# Nanobody replacements against an archaeal peroxiredoxin

The nanobody covered a surface of helices and adjoining loops on the peroxiredoxin of a Candidatus Bathyarchaeota archaeon. There, a consecutive tyrosine, proline and methionine formed a largely nonpolar patch, with polar and charged residues nearby.

Target sequence: MNILFAVSSPRILVHLMGMVRAAKDRGHEVVIFFNEESVKLLTQYPMLTELDVEMLACQTTCTYLGIEEKDLIPGARMTSMAEMVMLIEEKERTLFLG

Starting nanobody (VHH) sequence: QVQLVESGGALVQPGGSLRLSCAASGFTGRVLQMSWYRQAPGKEREWVAAISARTGYTSYEDSVKGRFTISRDDARNTVYLQMNSLKPEDTAVYYCARLVLDGDQDYDYWGQGTQVTVSS

A model of the two together, with the target as the first chain:
Amino acid sequence: MNILFAVSSPRILVHLMGMVRAAKDRGHEVVIFFNEESVKLLTQYPMLTELDVEMLACQTTCTYLGIEEKDLIPGARMTSMAEMVMLIEEKERTLFLG
Amino acid sequence: QVQLVESGGALVQPGGSLRLSCAASGFTGRVLQMSWYRQAPGKEREWVAAISARTGYTSYEDSVKGRFTISRDDARNTVYLQMNSLKPEDTAVYYCARLVLDGDQDYDYWGQGTQVTVSS
């Protein structure tokens, strides 16, 4: 099962990590999309590298906050709104956390 | 019980170097990451650097990249911040922080801080 986690709040970090690990343990393929204030997690929380999943940062929000792609932890990259829409259509399940 | 103790803060001239230490004791949960923050007079506390406990990956705030290095010594349960090319803008109280998972909850622990003053 291909699962997209769409995150907009940094307050759920430990729960996000637990859900992602449970999904991977069940053999699911996971992508995480970070929007709004949660994109800051991808600069300040290198512990997220433990997840070993694709992590996507909203490009518009990163630009607004002055975050460049070189500032992101390994496994993270910027993505456009067009790509995010394609991911929602492509994934079997999308979970919105926020 | 649990303690984080910073040390190494001092008065230095611009361009100088300091090494801060943060010794931890009494922790029983799983450490997720260790971090340094700073708070200048009249300003809010801001993030400076972090290191993942498991992977060792580091991350830095833009204004300190290339000048500051976070590192750790797991045997001594200590985190370091090597600060080079210090500027007056780096003047602040520096705090270490430790994010710990204990059971199904996370906890932020903070030290009491060490003063760094960069002045000519």

All structures and outcomes here were computed, and none was measured. Residues are numbered sequentially along each chain, not by an antibody scheme. Each step altered the binder, starting from the best design so far.

## Step 1: S to D at position 52

The binder's S52, in CDR2, rested against target P46. With aspartate, predicted binding was much weaker, and no reliable pose emerged. A carboxylate may have been costly to bury beside proline and near the target's acidic E50.

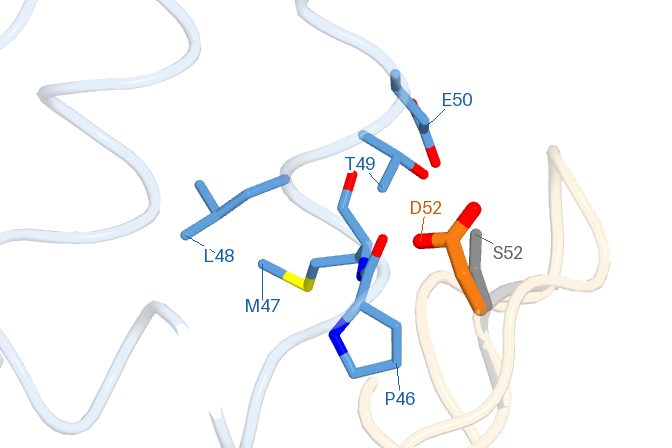
S to D at position 52, overlaid on the earlier pose, with the old side chain gray, the new orange and target P46 through E50 blue. The close-ups each come from a single predicted structure, whose polar contacts are dashed; the text counts only contacts that most of the models share.

## Step 2: S to L at position 52

Leucine was next tried in place of the same serine beside target P46. The predicted loss was large, leaving the binder's placement uncertain. Since charged and nonpolar replacements both failed, space was probably limiting.

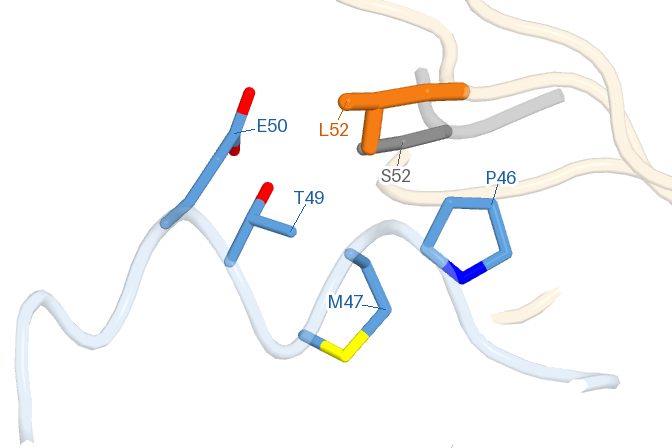
S to L at position 52, with target P46, M47, T49 and E50.

## Step 3: A to I at position 50

A50 in CDR2 also touched target P46. Computed binding went down sharply with isoleucine. No dependable complex was obtained, perhaps because the branched side chain crowded the proline.

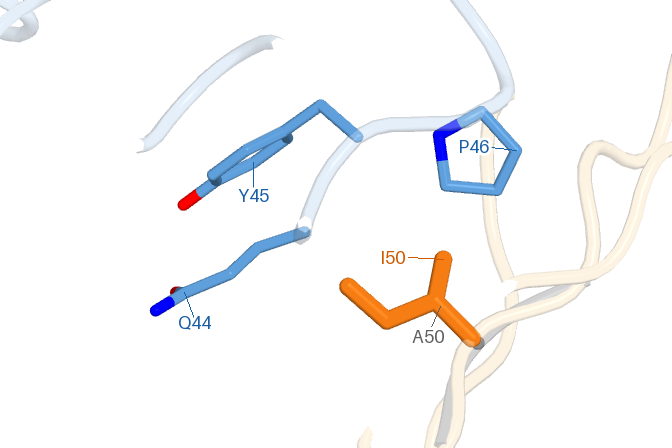
A to I at position 50, overlaid on the earlier pose beside target Q44, Y45 and P46.

## Step 4: Q to I at position 33

Q33 in CDR1 hydrogen-bonded to the backbone of target Q44 and M47 and lay against Y45, P46 and M47. Isoleucine was predicted to be very harmful and gave no trustworthy pose. Its side chain cannot form hydrogen bonds, a likely cause.

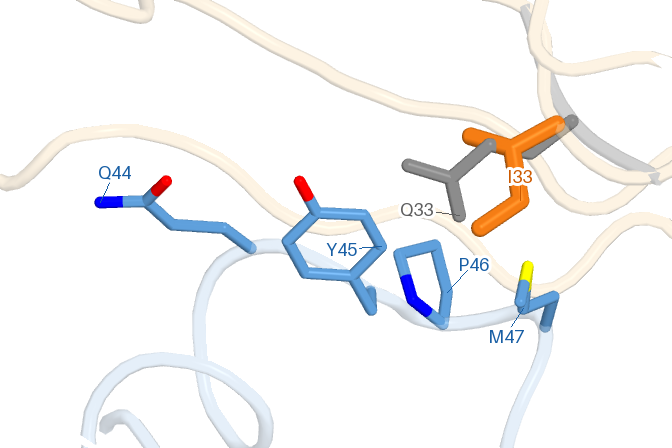
Q to I at position 33, overlaid on the earlier pose beside target Q44 through M47.

## Step 5: Y to S at position 57 and L to Y at position 99

Serine replaced Y57 in CDR2, which touched target P46, T49, I73 and P74, while tyrosine replaced L99 in CDR3, which touched target Y45 and M47. Predicted binding was improved, and both were carried forward.

S57 retained only target T49, whereas Y99 met target V14 and M47. The ring's longer reach may have outweighed the reduced packing at position 57, but this step could not separate the two effects.

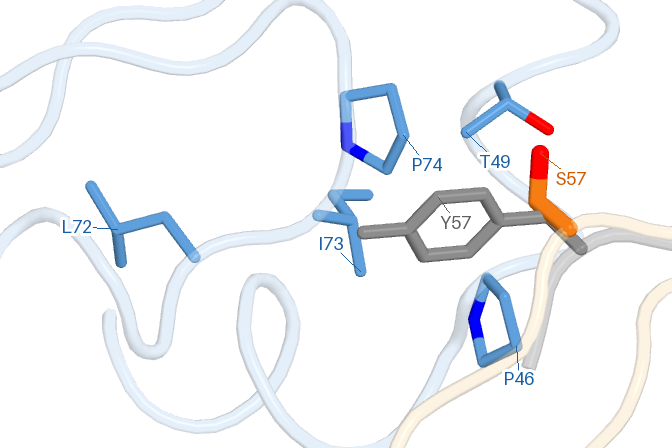
Y to S at position 57, with target P46, T49, I73 and P74.

## Step 6: Q to F at position 33

Phenylalanine took the place of Q33, the binder's link to the backbone of target Q44 and M47. A large predicted loss followed, with no settled pose. The ring offered no hydrogen bonds and may also have been too bulky.

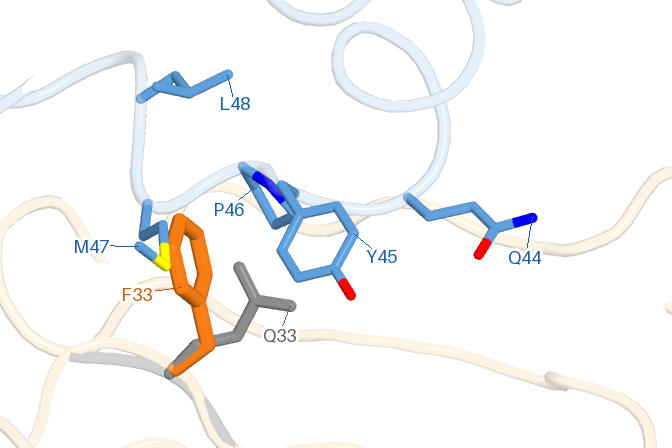
Q to F at position 33, overlaid on the earlier pose beside target Q44 through L48.

## Step 7: S to H at position 59

S59 in CDR2 hydrogen-bonded to the backbone of target T43 and touched P46. Histidine made predicted binding much weaker, and the binder could not be placed reliably. The ring probably could not fit where the small hydroxyl had bonded.

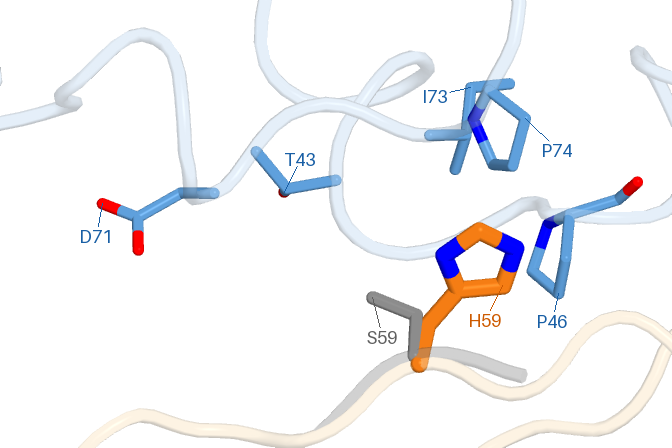
S to H at position 59, overlaid on the earlier pose beside target T43, P46 and D71.

## Step 8: R to Y at position 54

R54 in CDR2 lay against target E50. With tyrosine, computed binding fell steeply and the pose became uncertain. Although arginine had formed no salt bridge, its positive charge may have suited this acidic neighbor.

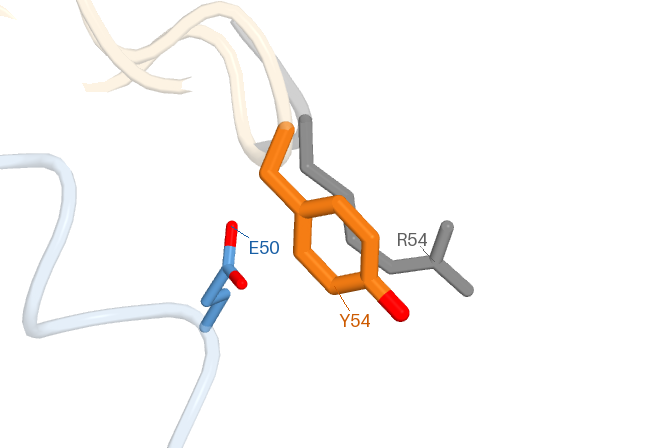
R to Y at position 54, overlaid on the earlier pose beside target E50.

## Step 9: Q to E at position 33

Glutamate replaced the similarly shaped Q33, which bonded to the backbone of target Q44 and M47. Predicted binding was greatly reduced, and no credible pose remained. Shape alone seemed insufficient: a carboxylate cannot donate hydrogen bonds to backbone carbonyls, and its charge is costly to bury.

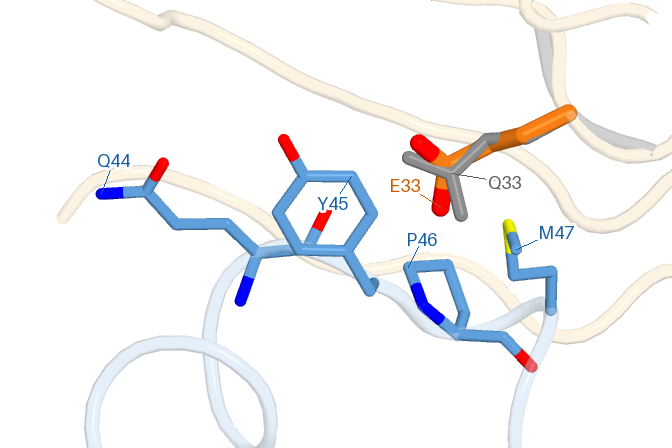
Q to E at position 33, overlaid on the earlier pose beside target Q44 through M47.

## Step 10: T to E at position 58

T58 in CDR2 only grazed target P46. Glutamate brought a predicted gain and joined S57 and Y99 in the best design so far.

E58 made no persistent target contact. Elsewhere, binder Y37 gained a hydrogen bond to target Y45, binder Y99 reached target L13, and binder L101 met target R21. Binder T55 lost its contacts with target T49 and E50, and binder S57 lost T49. The binder may have settled differently, but the contacts did not explain why glutamate helped.

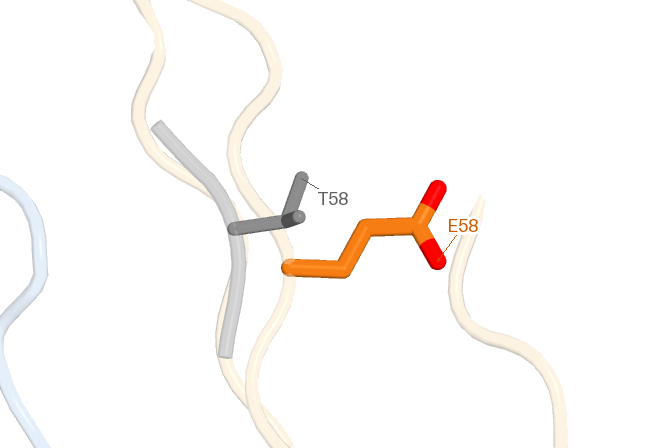
T to E at position 58, with no target residue near enough to be drawn.

## Step 11: A to G at position 50

Glycine removed the methyl group that binder A50 placed against target P46. Predicted binding was weaker. G50 scarcely reached the proline, which, together with the isoleucine result, suggested a space suited to alanine.

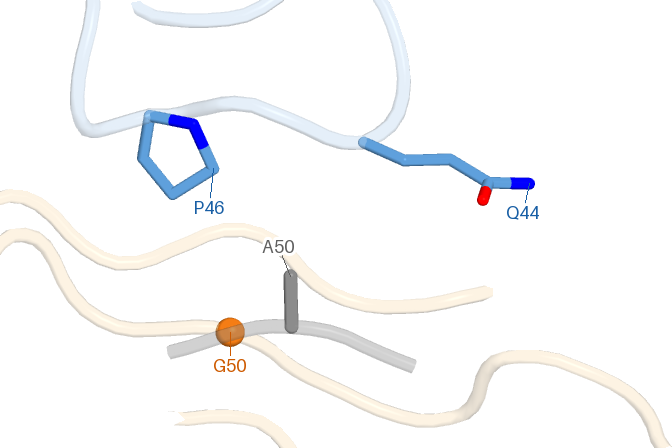
A to G at position 50, with target Q44 and P46.

## Step 12: L to I at position 32 and R to E at position 54

Isoleucine replaced L32 in CDR1, which touched target M47, and glutamate replaced binder R54 beside target E50. The pair was predicted to be very harmful and yielded no reliable complex. Charge repulsion and altered packing were both plausible, but neither was isolated here.

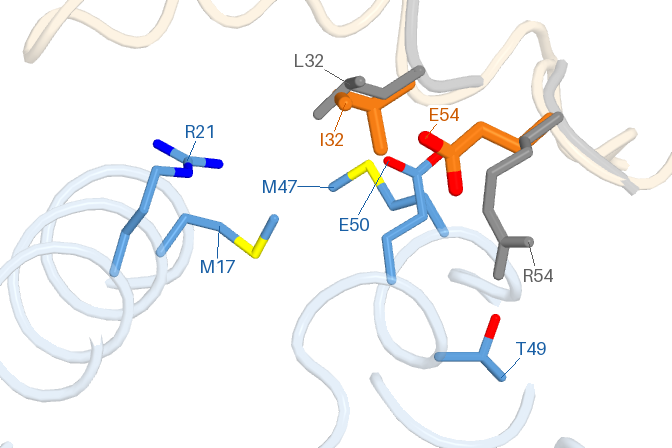
L to I at position 32 and R to E at position 54, overlaid on the earlier pose beside target M17, R21, M47 and E50.

## Step 13: Q to L at position 33

Binder Q33, still bonded to the target backbone on either side of Y45 and P46, became leucine. Computed binding dropped sharply, without a convincing pose. As with isoleucine and phenylalanine, nonpolar bulk apparently could not substitute for the amide.

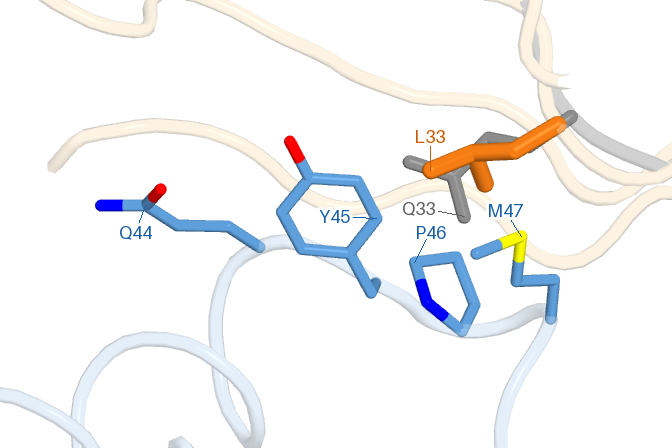
Q to L at position 33, overlaid on the earlier pose beside target Q44 through M47.

## Step 14: R to N at position 30

R30 in CDR1 formed a salt bridge with target E50. Asparagine reduced predicted binding. Shorter and uncharged, N30 made no lasting target contact, so the missing ion pair probably explained the loss.

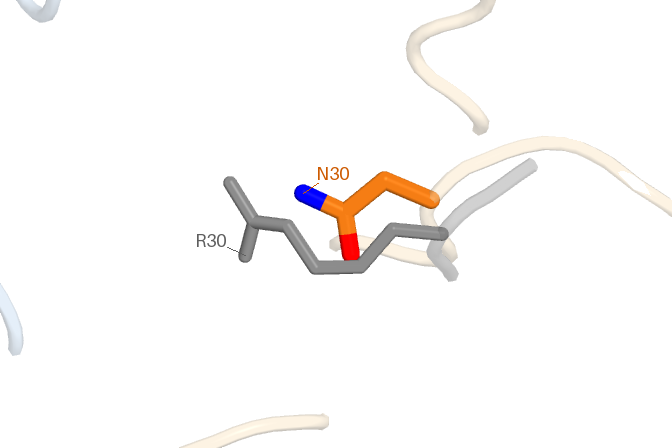
R to N at position 30, with the old binder overlaid on the new pose and no target residue within drawing range.

## Step 15: Q to E at position 33

Glutamate again replaced Q33 at its backbone contacts with target Q44 and M47, now in a binder carrying E58. The predicted loss was again large and the pose unresolved. The need for a hydrogen-bond donor appeared to persist.

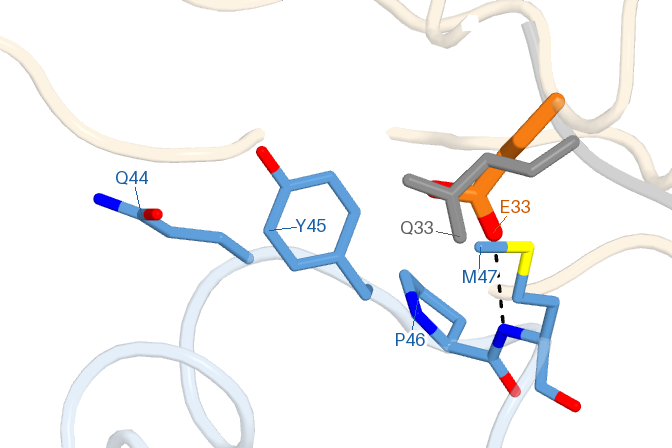
Q to E at position 33, with target Q44 through M47.

## Step 16: Y to L at position 99

Binder Y99, which spanned target L13, V14 and M47, was returned to leucine. Computed binding went down, so tyrosine stayed.

L99 touched target M17, Y45 and M47, while binder S52 gained a hydrogen bond to target E50 and binder D106 met target M17. These contacts did not compensate, suggesting that the ring's reach toward target L13 and V14 mattered more.

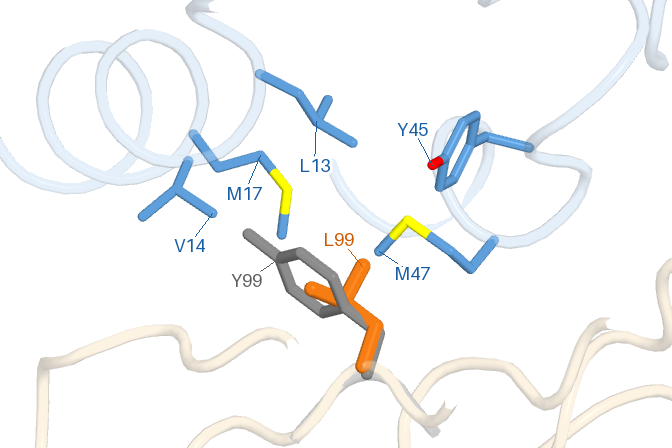
Y to L at position 99, with target L13, V14, M17, Y45 and M47.

## Step 17: L to I at position 32

Binder L32, against target M47, became isoleucine with no accompanying replacement. Predicted binding was much weaker, and no secure pose was found. Branching nearer the backbone may have spoiled the packing or the loop's shape. This replacement alone could account for step 12, leaving the effect of E54 unknown.

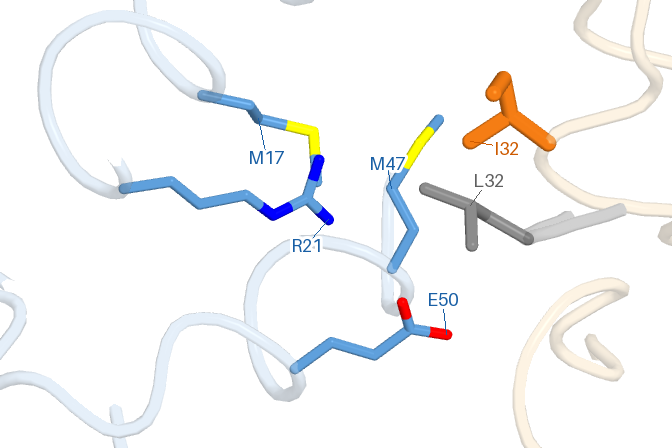
L to I at position 32, with target M17, R21, M47 and E50.

## Step 18: S to Y at position 57

Binder S57, by now only brushing target P46, was returned to tyrosine. Predicted binding was stronger, and the replacement was kept. Y57 lay against target P46, I73 and P74, probably covering nonpolar surface that serine left exposed. Together with step 16, this pointed to Y99 as the source of the predicted gain in step 5.

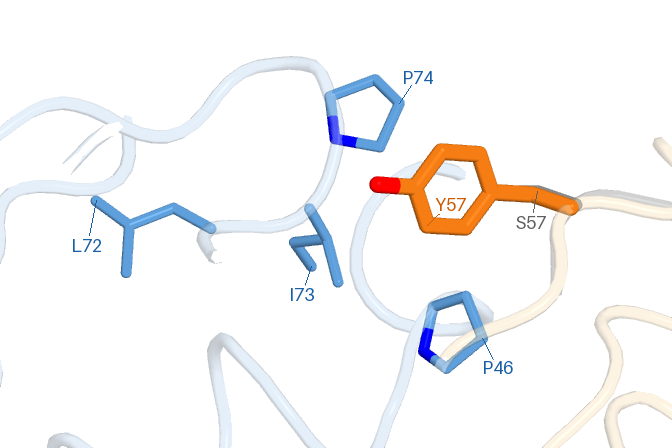
S to Y at position 57, with target P46, L72, I73 and P74.

## The design with T to E at position 58 and L to Y at position 99

The overall best design came from step 18 and differed from the start only by E58 and Y99. Its predicted binding was much stronger than that of the start, and its interface was modelled with confidence.

Final sequence: QVQLVESGGALVQPGGSLRLSCAASGFTGRVLQMSWYRQAPGKEREWVAAISARTGYESYEDSVKGRFTISRDDARNTVYLQMNSLKPEDTAVYYCARYVLDGDQDYDYWGQGTQVTVSS

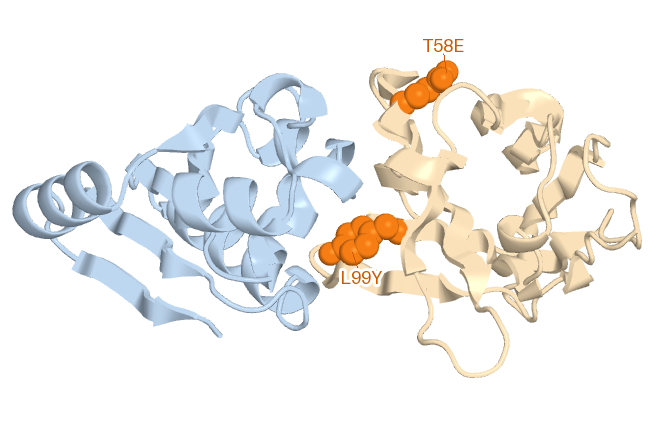
The final complex, with the target pale blue, the binder pale orange and the side chains that differ from the start as orange spheres.

## What the predictions favored

The predictions favored a close fit around target Q44 through M47. Binder position 33 needed glutamine, apparently for its hydrogen bonds to the target backbone. Small side chains suited the approach to target P46: alanine at binder position 50, serine at 52 and serine at 59, which bonded to the backbone of target T43. Leucine at position 32 suited target M47.

Farther out, tyrosines were favored on nonpolar surface, with binder Y57 over target P46, I73 and P74, and binder Y99 over target L13, V14 and M47. Arginines at binder positions 30 and 54 were preferred beside target E50. Glutamate was favored at position 58, although no direct contact explained it.

The predictions argued against nonpolar or acidic residues at binder position 33, larger side chains at 50, 52 or 59, glycine at 50, isoleucine at 32, smaller replacements for either tyrosine, and removal of the positive charges facing target E50.